Student: The target is a (2Fe-2S)-binding protein from a Clostridia bacterium, possibly just one domain of it: MLGKAVPNETVANLVKMNKSPINECKDYTICLNSKCKVAYFSEEDMLLTKDIKVPIWYKDDATEKYACYCNRVTIDEVKNATIENNVKNLKELMNYTNVMKNGQCKKNHPFGKCCSTELNKLIEKYKN

The starting binder is a nanobody: QVQLVESGGGSVQAGGSLRLSCAASGRISSDWIHAWFRQAPGKERENVAVIVPVIRFTYYAESVKGRFTISRDNAKNTVYLQMNSLKPEDTAVYYCAAVRLSRIRIGTEGSYDYWGQGTQVTVSS

Predicted starting complex, target first:
Amino acid sequence: MLGKAVPNETVANLVKMNKSPINECKDYTICLNSKCKVAYFSEEDMLLTKDIKVPIWYKDDATEKYACYCNRVTIDEVKNATIENNVKNLKELMNYTNVMKNGQCKKNHPFGKCCSTELNKLIEKYKN
Amino acid sequence: QVQLVESGGGSVQAGGSLRLSCAASGRISSDWIHAWFRQAPGKERENVAVIVPVIRFTYYAESVKGRFTISRDNAKNTVYLQMNSLKPEDTAVYYCAAVRLSRIRIGTEGSYDYWGQGTQVTVSS
């Protein structure tokens, strides 16, 4: 299975309006394949990236690549801030970007998880 | 344009096995959704199994879980339904169906654009 379990609340919040209701009693999986147009699936539903309110950053068809979804902070913004300000950790990154503010990741992030893990990976990649 | 042709149906004693084949003509790839449905006399058509190769996903109706297996051979452009431990209640016309990857309800017959002609499976006591 090329996927990861996600909360039903996440899927329900991110599906575009005028689509069939999400079955809150079924477990959803997000597709991790970057070349595949499938976003979420369950035993009952198949949802494509075009059916989702936000781009999924690792998909080939993503129009934007967010590192923090609550405040729409892009991966490039995190990269530039890290390099330009000699950022060494997440606490410092928060001084130069809006990452991690407002804390609604269960509703806004495609995995329904805190973005701190991915942000820390980006800092490690670009710090001096 | 896609055409689907089922084969492998027939009569078998309870407890026996059959393998149904659904050969596709035309261009089908791993990003298509494939399903088997069945219709017993006097009943509505019901979903039996679904396969979505691109995400390595399969689904089975509860009545056939553990007894039936859906699979796809990419080289032969063919979807199979292996039916083991057959029961008289499995007697039906079996249909294969397909649709290009899309937002669908996977167990709903209206979701599928292409259908085979059906093949009869009869399981005797």

With residues numbered sequentially along each chain, how does it sit?

Tutor: All structures and binding effects here are computed by a model, not measured. The binder's CDR2 and CDR3 loops cover a hydrophobic patch formed by the target's Cys31, Val38, Phe41, Met46 and Leu48. Binder residues Ile104 and Ile106 make backbone hydrogen bonds with target Met46 and Glu44, while Arg105 forms salt bridges with target Glu44 and Asp45.

Student: What does the binder edit I33F do in CDR1?

Tutor: Predicted binding is weaker. Ile33 only grazes the target's Met46, and with phenylalanine the model cannot place the binder confidently. An aromatic ring may be too bulky here.

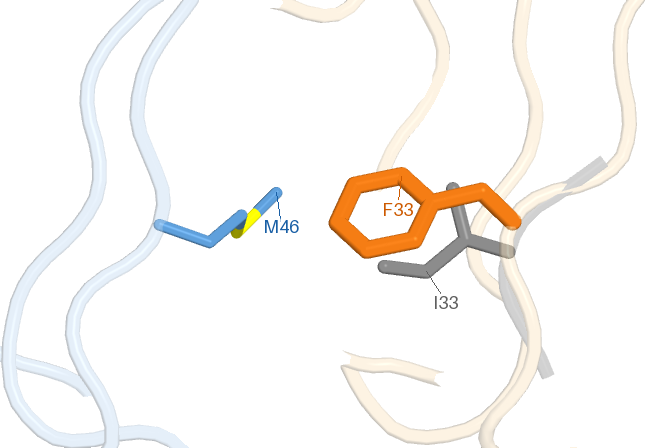
I33F beside target Met46, with the old side chain gray, the new one orange and target residues blue. Dashes in these pictures mark polar contacts in a single prediction; only those that persist from model to model count as bonds in the text.

Student: And R56H in CDR2 with L101V in CDR3?

Tutor: The pair is predicted to be deleterious, and the pose becomes uncertain. Arg56 brushes target Met1 and Leu2, while Leu101 rests against Val38, Met46 and Leu48. Valine may be too short for that patch, but either edit could be responsible.

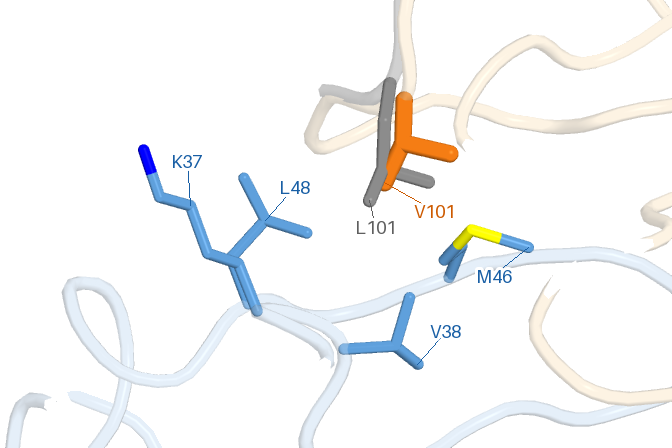
L101V with target Lys37, Val38, Met46 and Leu48.

Student: What about I33Y?

Tutor: It is computed to be unfavorable. Tyrosine, like phenylalanine, replaces a light touch on target Met46 and leaves no reliable pose, suggesting little room for a ring.

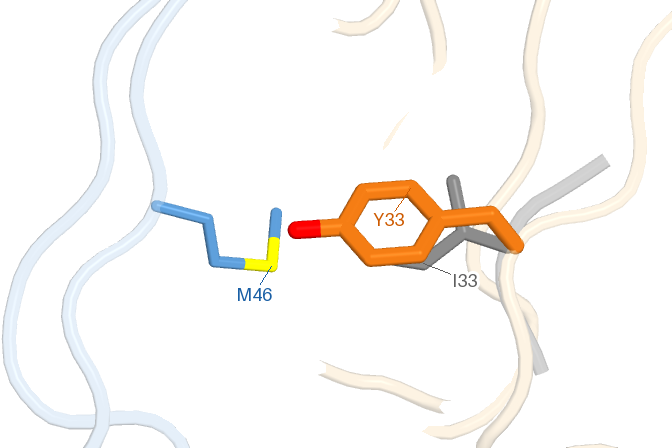
I33Y beside target Met46.

Student: How does I55V in CDR2 fare with S102R in CDR3?

Tutor: This candidate is predicted to be neutral, so the starting design remains the baseline. The shorter Val55 loses target Met46 but keeps Cys31, Val38 and Phe41. Arg102, like serine, only skims Met46 and Leu48.

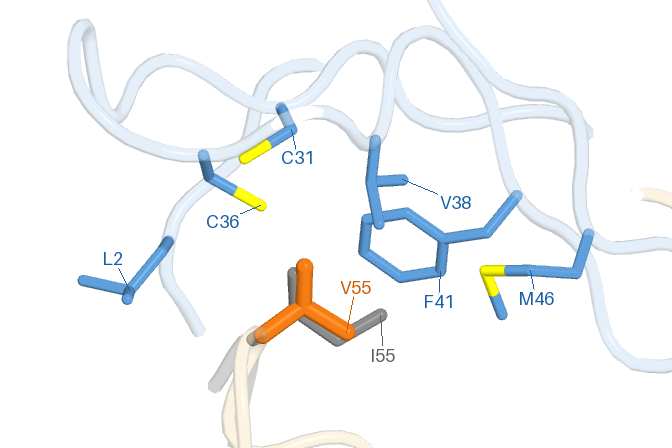
I55V with target Cys31, Val38, Phe41 and Met46.

Student: What happens with R103F in CDR3?

Tutor: Predicted binding weakens, with no dependable pose. Arg103 lies against target Lys19, Leu47 and Asp51 and hydrogen-bonds to the Ser20 backbone. Phenylalanine's side chain can neither donate that bond nor complement the nearby acid, which may explain the loss.

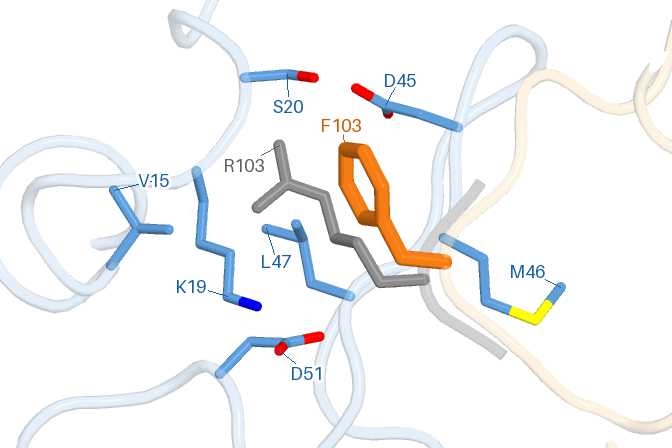
R103F with target Lys19, Ser20, Leu47 and Asp51.

Student: And S102W?

Tutor: It is predicted to be strongly deleterious. Serine scarcely meets target Met46 and Leu48, and tryptophan leaves the binder's placement uncertain. Since the long, flexible arginine appears tolerated, rigid bulk may be the problem.

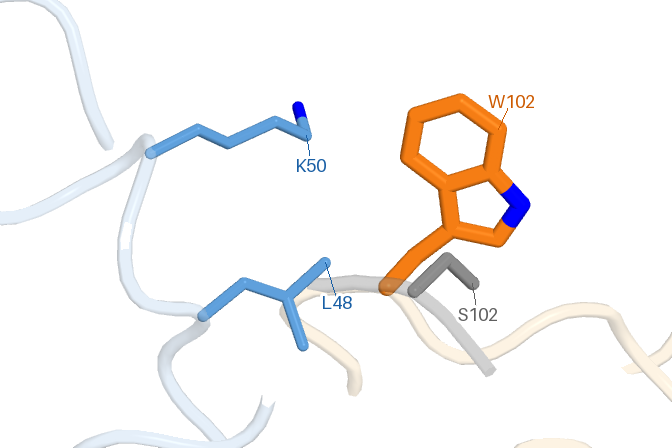
S102W near target Leu48 and Lys50.

Student: What about I55Q with L101F?

Tutor: Predicted binding is much weaker, and no trustworthy pose emerges. Both original residues cover target Val38 and Met46. Glutamine brings a polar group to that greasy surface and phenylalanine may crowd it, though their effects cannot be separated.

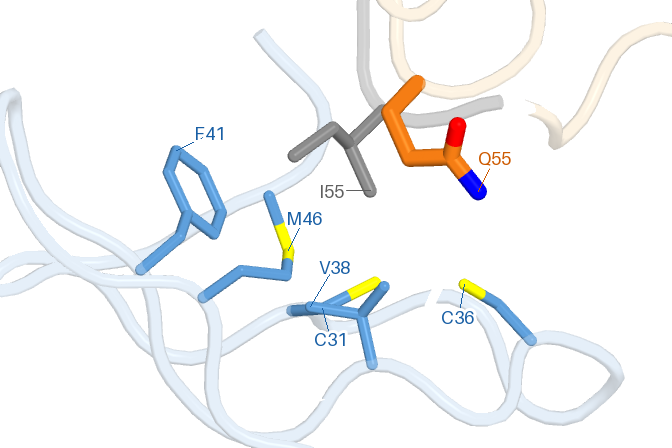
I55Q laid onto the earlier design's pose, with target Cys31, Val38, Phe41 and Met46.

Student: What does Y59R do in CDR2?

Tutor: Predicted binding is stronger, and this candidate becomes the baseline. Tyrosine simply leans on target Glu43. Arginine keeps that contact and adds a salt bridge and a hydrogen bond to its backbone, so matching the acid's charge probably helps. Elsewhere, binder Ile106 gains target Asp45, and Phe57 loses Ser42.

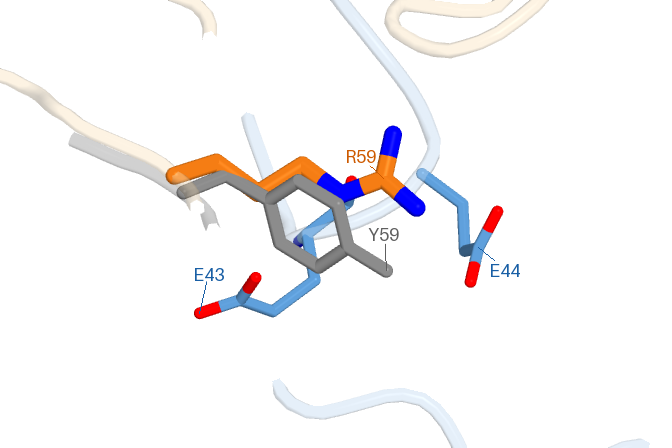
Y59R with target Glu43 and Glu44.

Student: And V52A in CDR2?

Tutor: The edit is predicted to be neutral and is not kept. Alanine largely gives up valine's contact with target Met46. Binder residues Ile55 and Leu101 also lose Met46, while Ile33 gains it, so packing there seems adaptable.

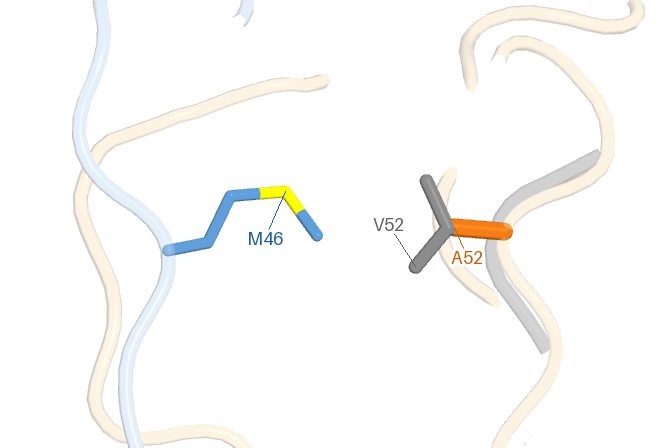
V52A beside target Met46.

Student: How about F57Y in CDR2 with R103L?

Tutor: They are computed to be highly unfavorable, leaving the pose unresolved. In the baseline, Phe57 sits against target Phe41, and Arg103 against Leu47 and Asp51. Leucine removes a positive charge near that acid, but tyrosine's added hydroxyl could also matter.

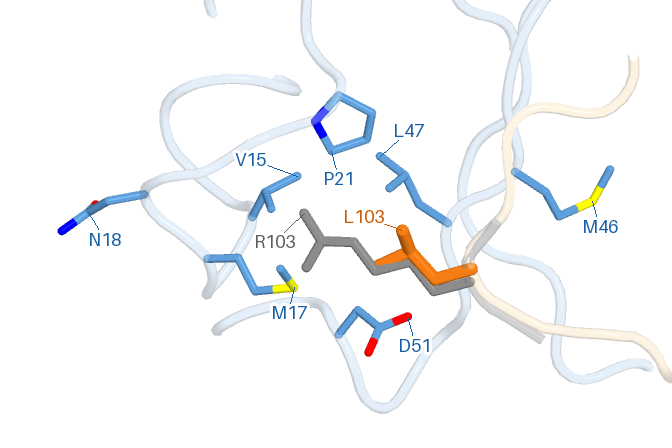
R103L with target Met46, Leu47 and Asp51.

Student: And F57K with R103N?

Tutor: Predicted binding is weaker. Lys57 keeps target Phe41, adding a salt bridge to Glu43 and a hydrogen bond to the Ser42 backbone. Asn103 keeps Leu47 and Asp51 and hydrogen-bonds to the latter. However, binder Ile55 and Ile106 lose Met46, and Ile106 loses Asp45, although Ile33 gains Met46. New polar bonds may not repay the lost packing.

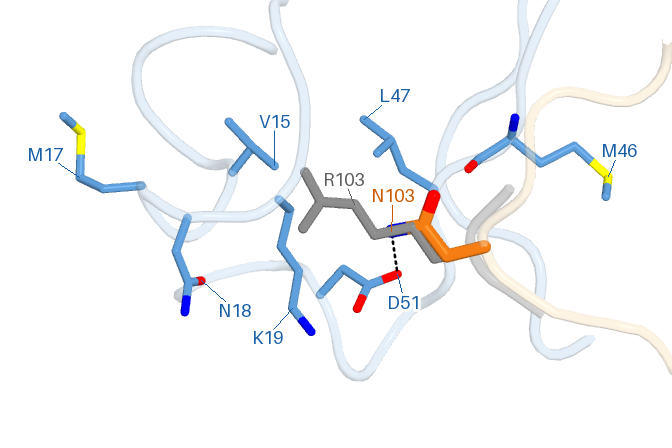
R103N with target Met46, Leu47 and Asp51.

Student: What about I55V with I104M in CDR3?

Tutor: The combination is predicted to be beneficial, and both edits join the baseline. Val55 again drops target Met46, Met104 preserves the backbone bond to it, and binder Phe57 and Ile106 gain Glu43, while Ile106 loses Asp45. These contacts do not clearly explain the gain, and neither edit is tested alone.

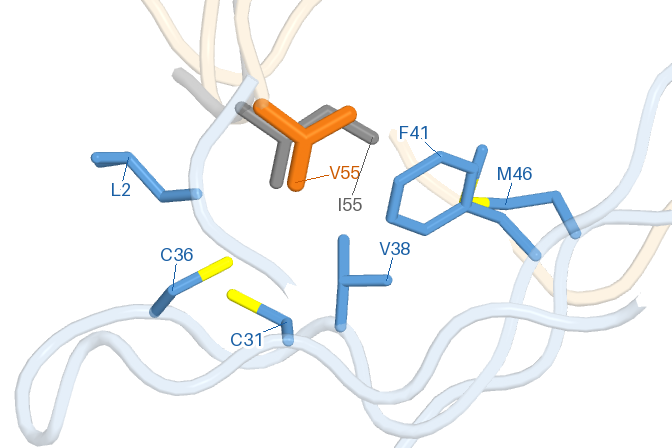
I55V with target Cys31, Val38, Phe41 and Met46.

Student: How do F57L and R103Y fare?

Tutor: They are computed to be unfavorable. Leu57 only brushes target Phe41 and Glu43, where phenylalanine packs properly. Tyr103 keeps Leu47, Asp51 and the Ser20 backbone bond and adds Lys19, but lacks arginine's bond to the Lys16 backbone in this baseline. Binder Arg105 also loses its Glu44 salt bridge. Any of these losses might contribute.

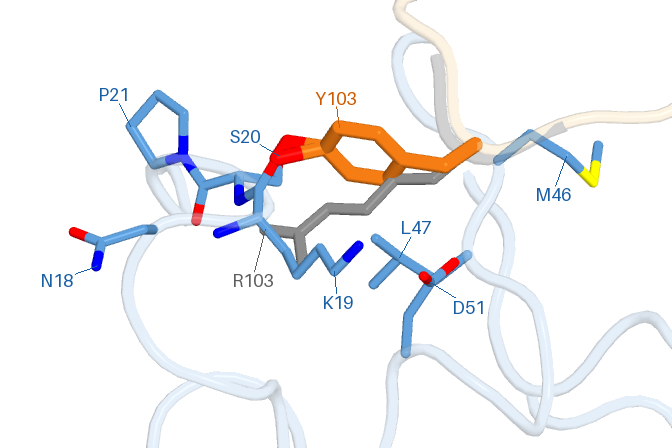
R103Y with target Lys19, Ser20, Leu47 and Asp51.

Student: And S102K with R105K in CDR3?

Tutor: Predicted binding strengthens, and both are carried forward. Lys102 hardly touches target Met46 and Leu48, much like serine. Lys105 retains the salt bridges to Glu44 and Asp45, packs against both, and adds a hydrogen bond to the Pro21 backbone. That closer fit is a plausible cause, though Lys102 may share the credit.

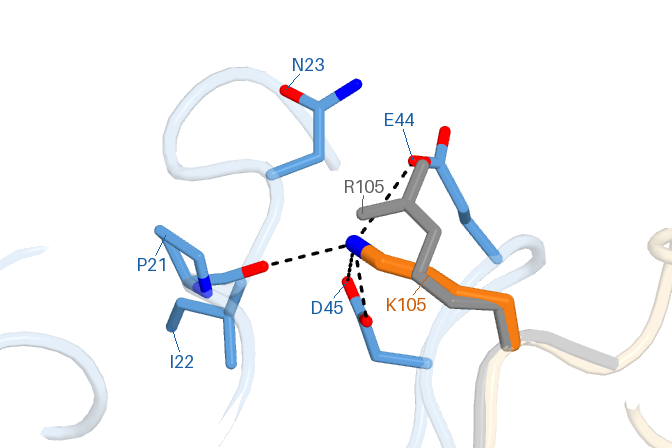
R105K with target Pro21, Glu44 and Asp45.

Student: What about K102R with M104I?

Tutor: Predicted binding is far weaker, so the baseline stands. Position 102 still skims target Met46 and Leu48, and position 104 keeps its backbone bond to Met46. Yet binder Arg103 loses target Lys19, and Lys105 loses its Glu44 salt bridge. The loop may shift, though these changes hardly explain so large a drop.

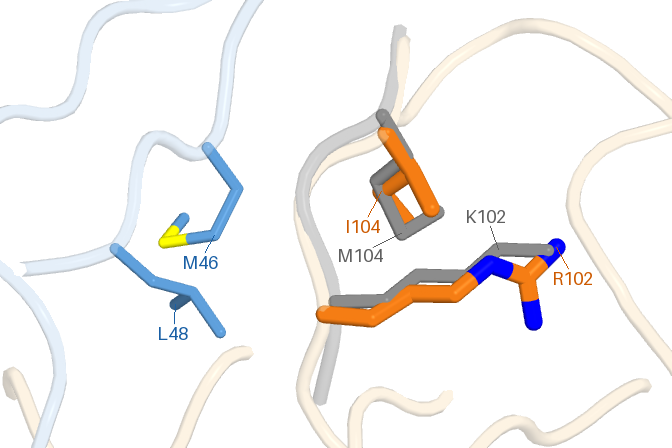
M104I and K102R with target Met46 and Leu48.

Student: Which design is best overall?

Tutor: The one carrying I55V, Y59R, S102K, I104M and R105K, with a confidently modelled interface and much stronger predicted binding than the start: QVQLVESGGGSVQAGGSLRLSCAASGRISSDWIHAWFRQAPGKERENVAVIVPVVRFTRYAESVKGRFTISRDNAKNTVYLQMNSLKPEDTAVYYCAAVRLKRMKIGTEGSYDYWGQGTQVTVSS

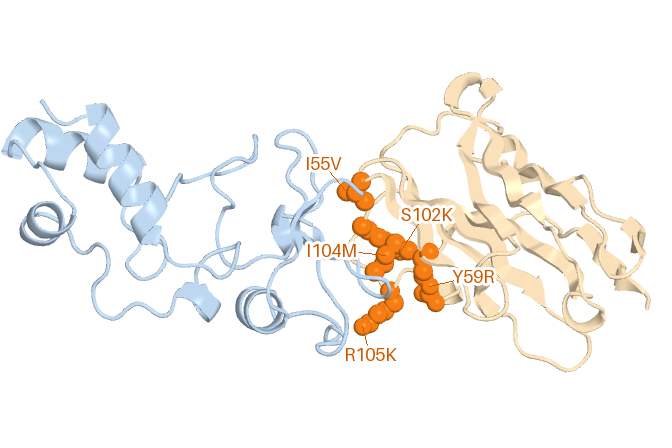
The final complex, with the target pale blue, the binder pale orange and side chains that differ from the start as orange spheres.

Student: So what does this target want from a binder?

Tutor: The predictions favor hydrophobic cover for its Val38, Phe41, Met46 and Leu48 patch, supplied by binder Val55 or Ile55, Phe57 and Leu101. They favor positive side chains along its acidic loop, with Arg59 at Glu43 and Lys105 at Glu44 and Asp45. Binder positions 104 and 106 anchor CDR3 through backbone bonds, and Met104 appears preferable to isoleucine, though only paired edits support that. Arg103 is worth keeping near target Asp51 and the Ser20 backbone, since every candidate replacing it has weaker predicted binding.

The predictions disfavor aromatic rings at binder positions 33 and 103 and tryptophan at 102. Less certainly, they argue against making 55 polar, resizing Leu101 or replacing Phe57.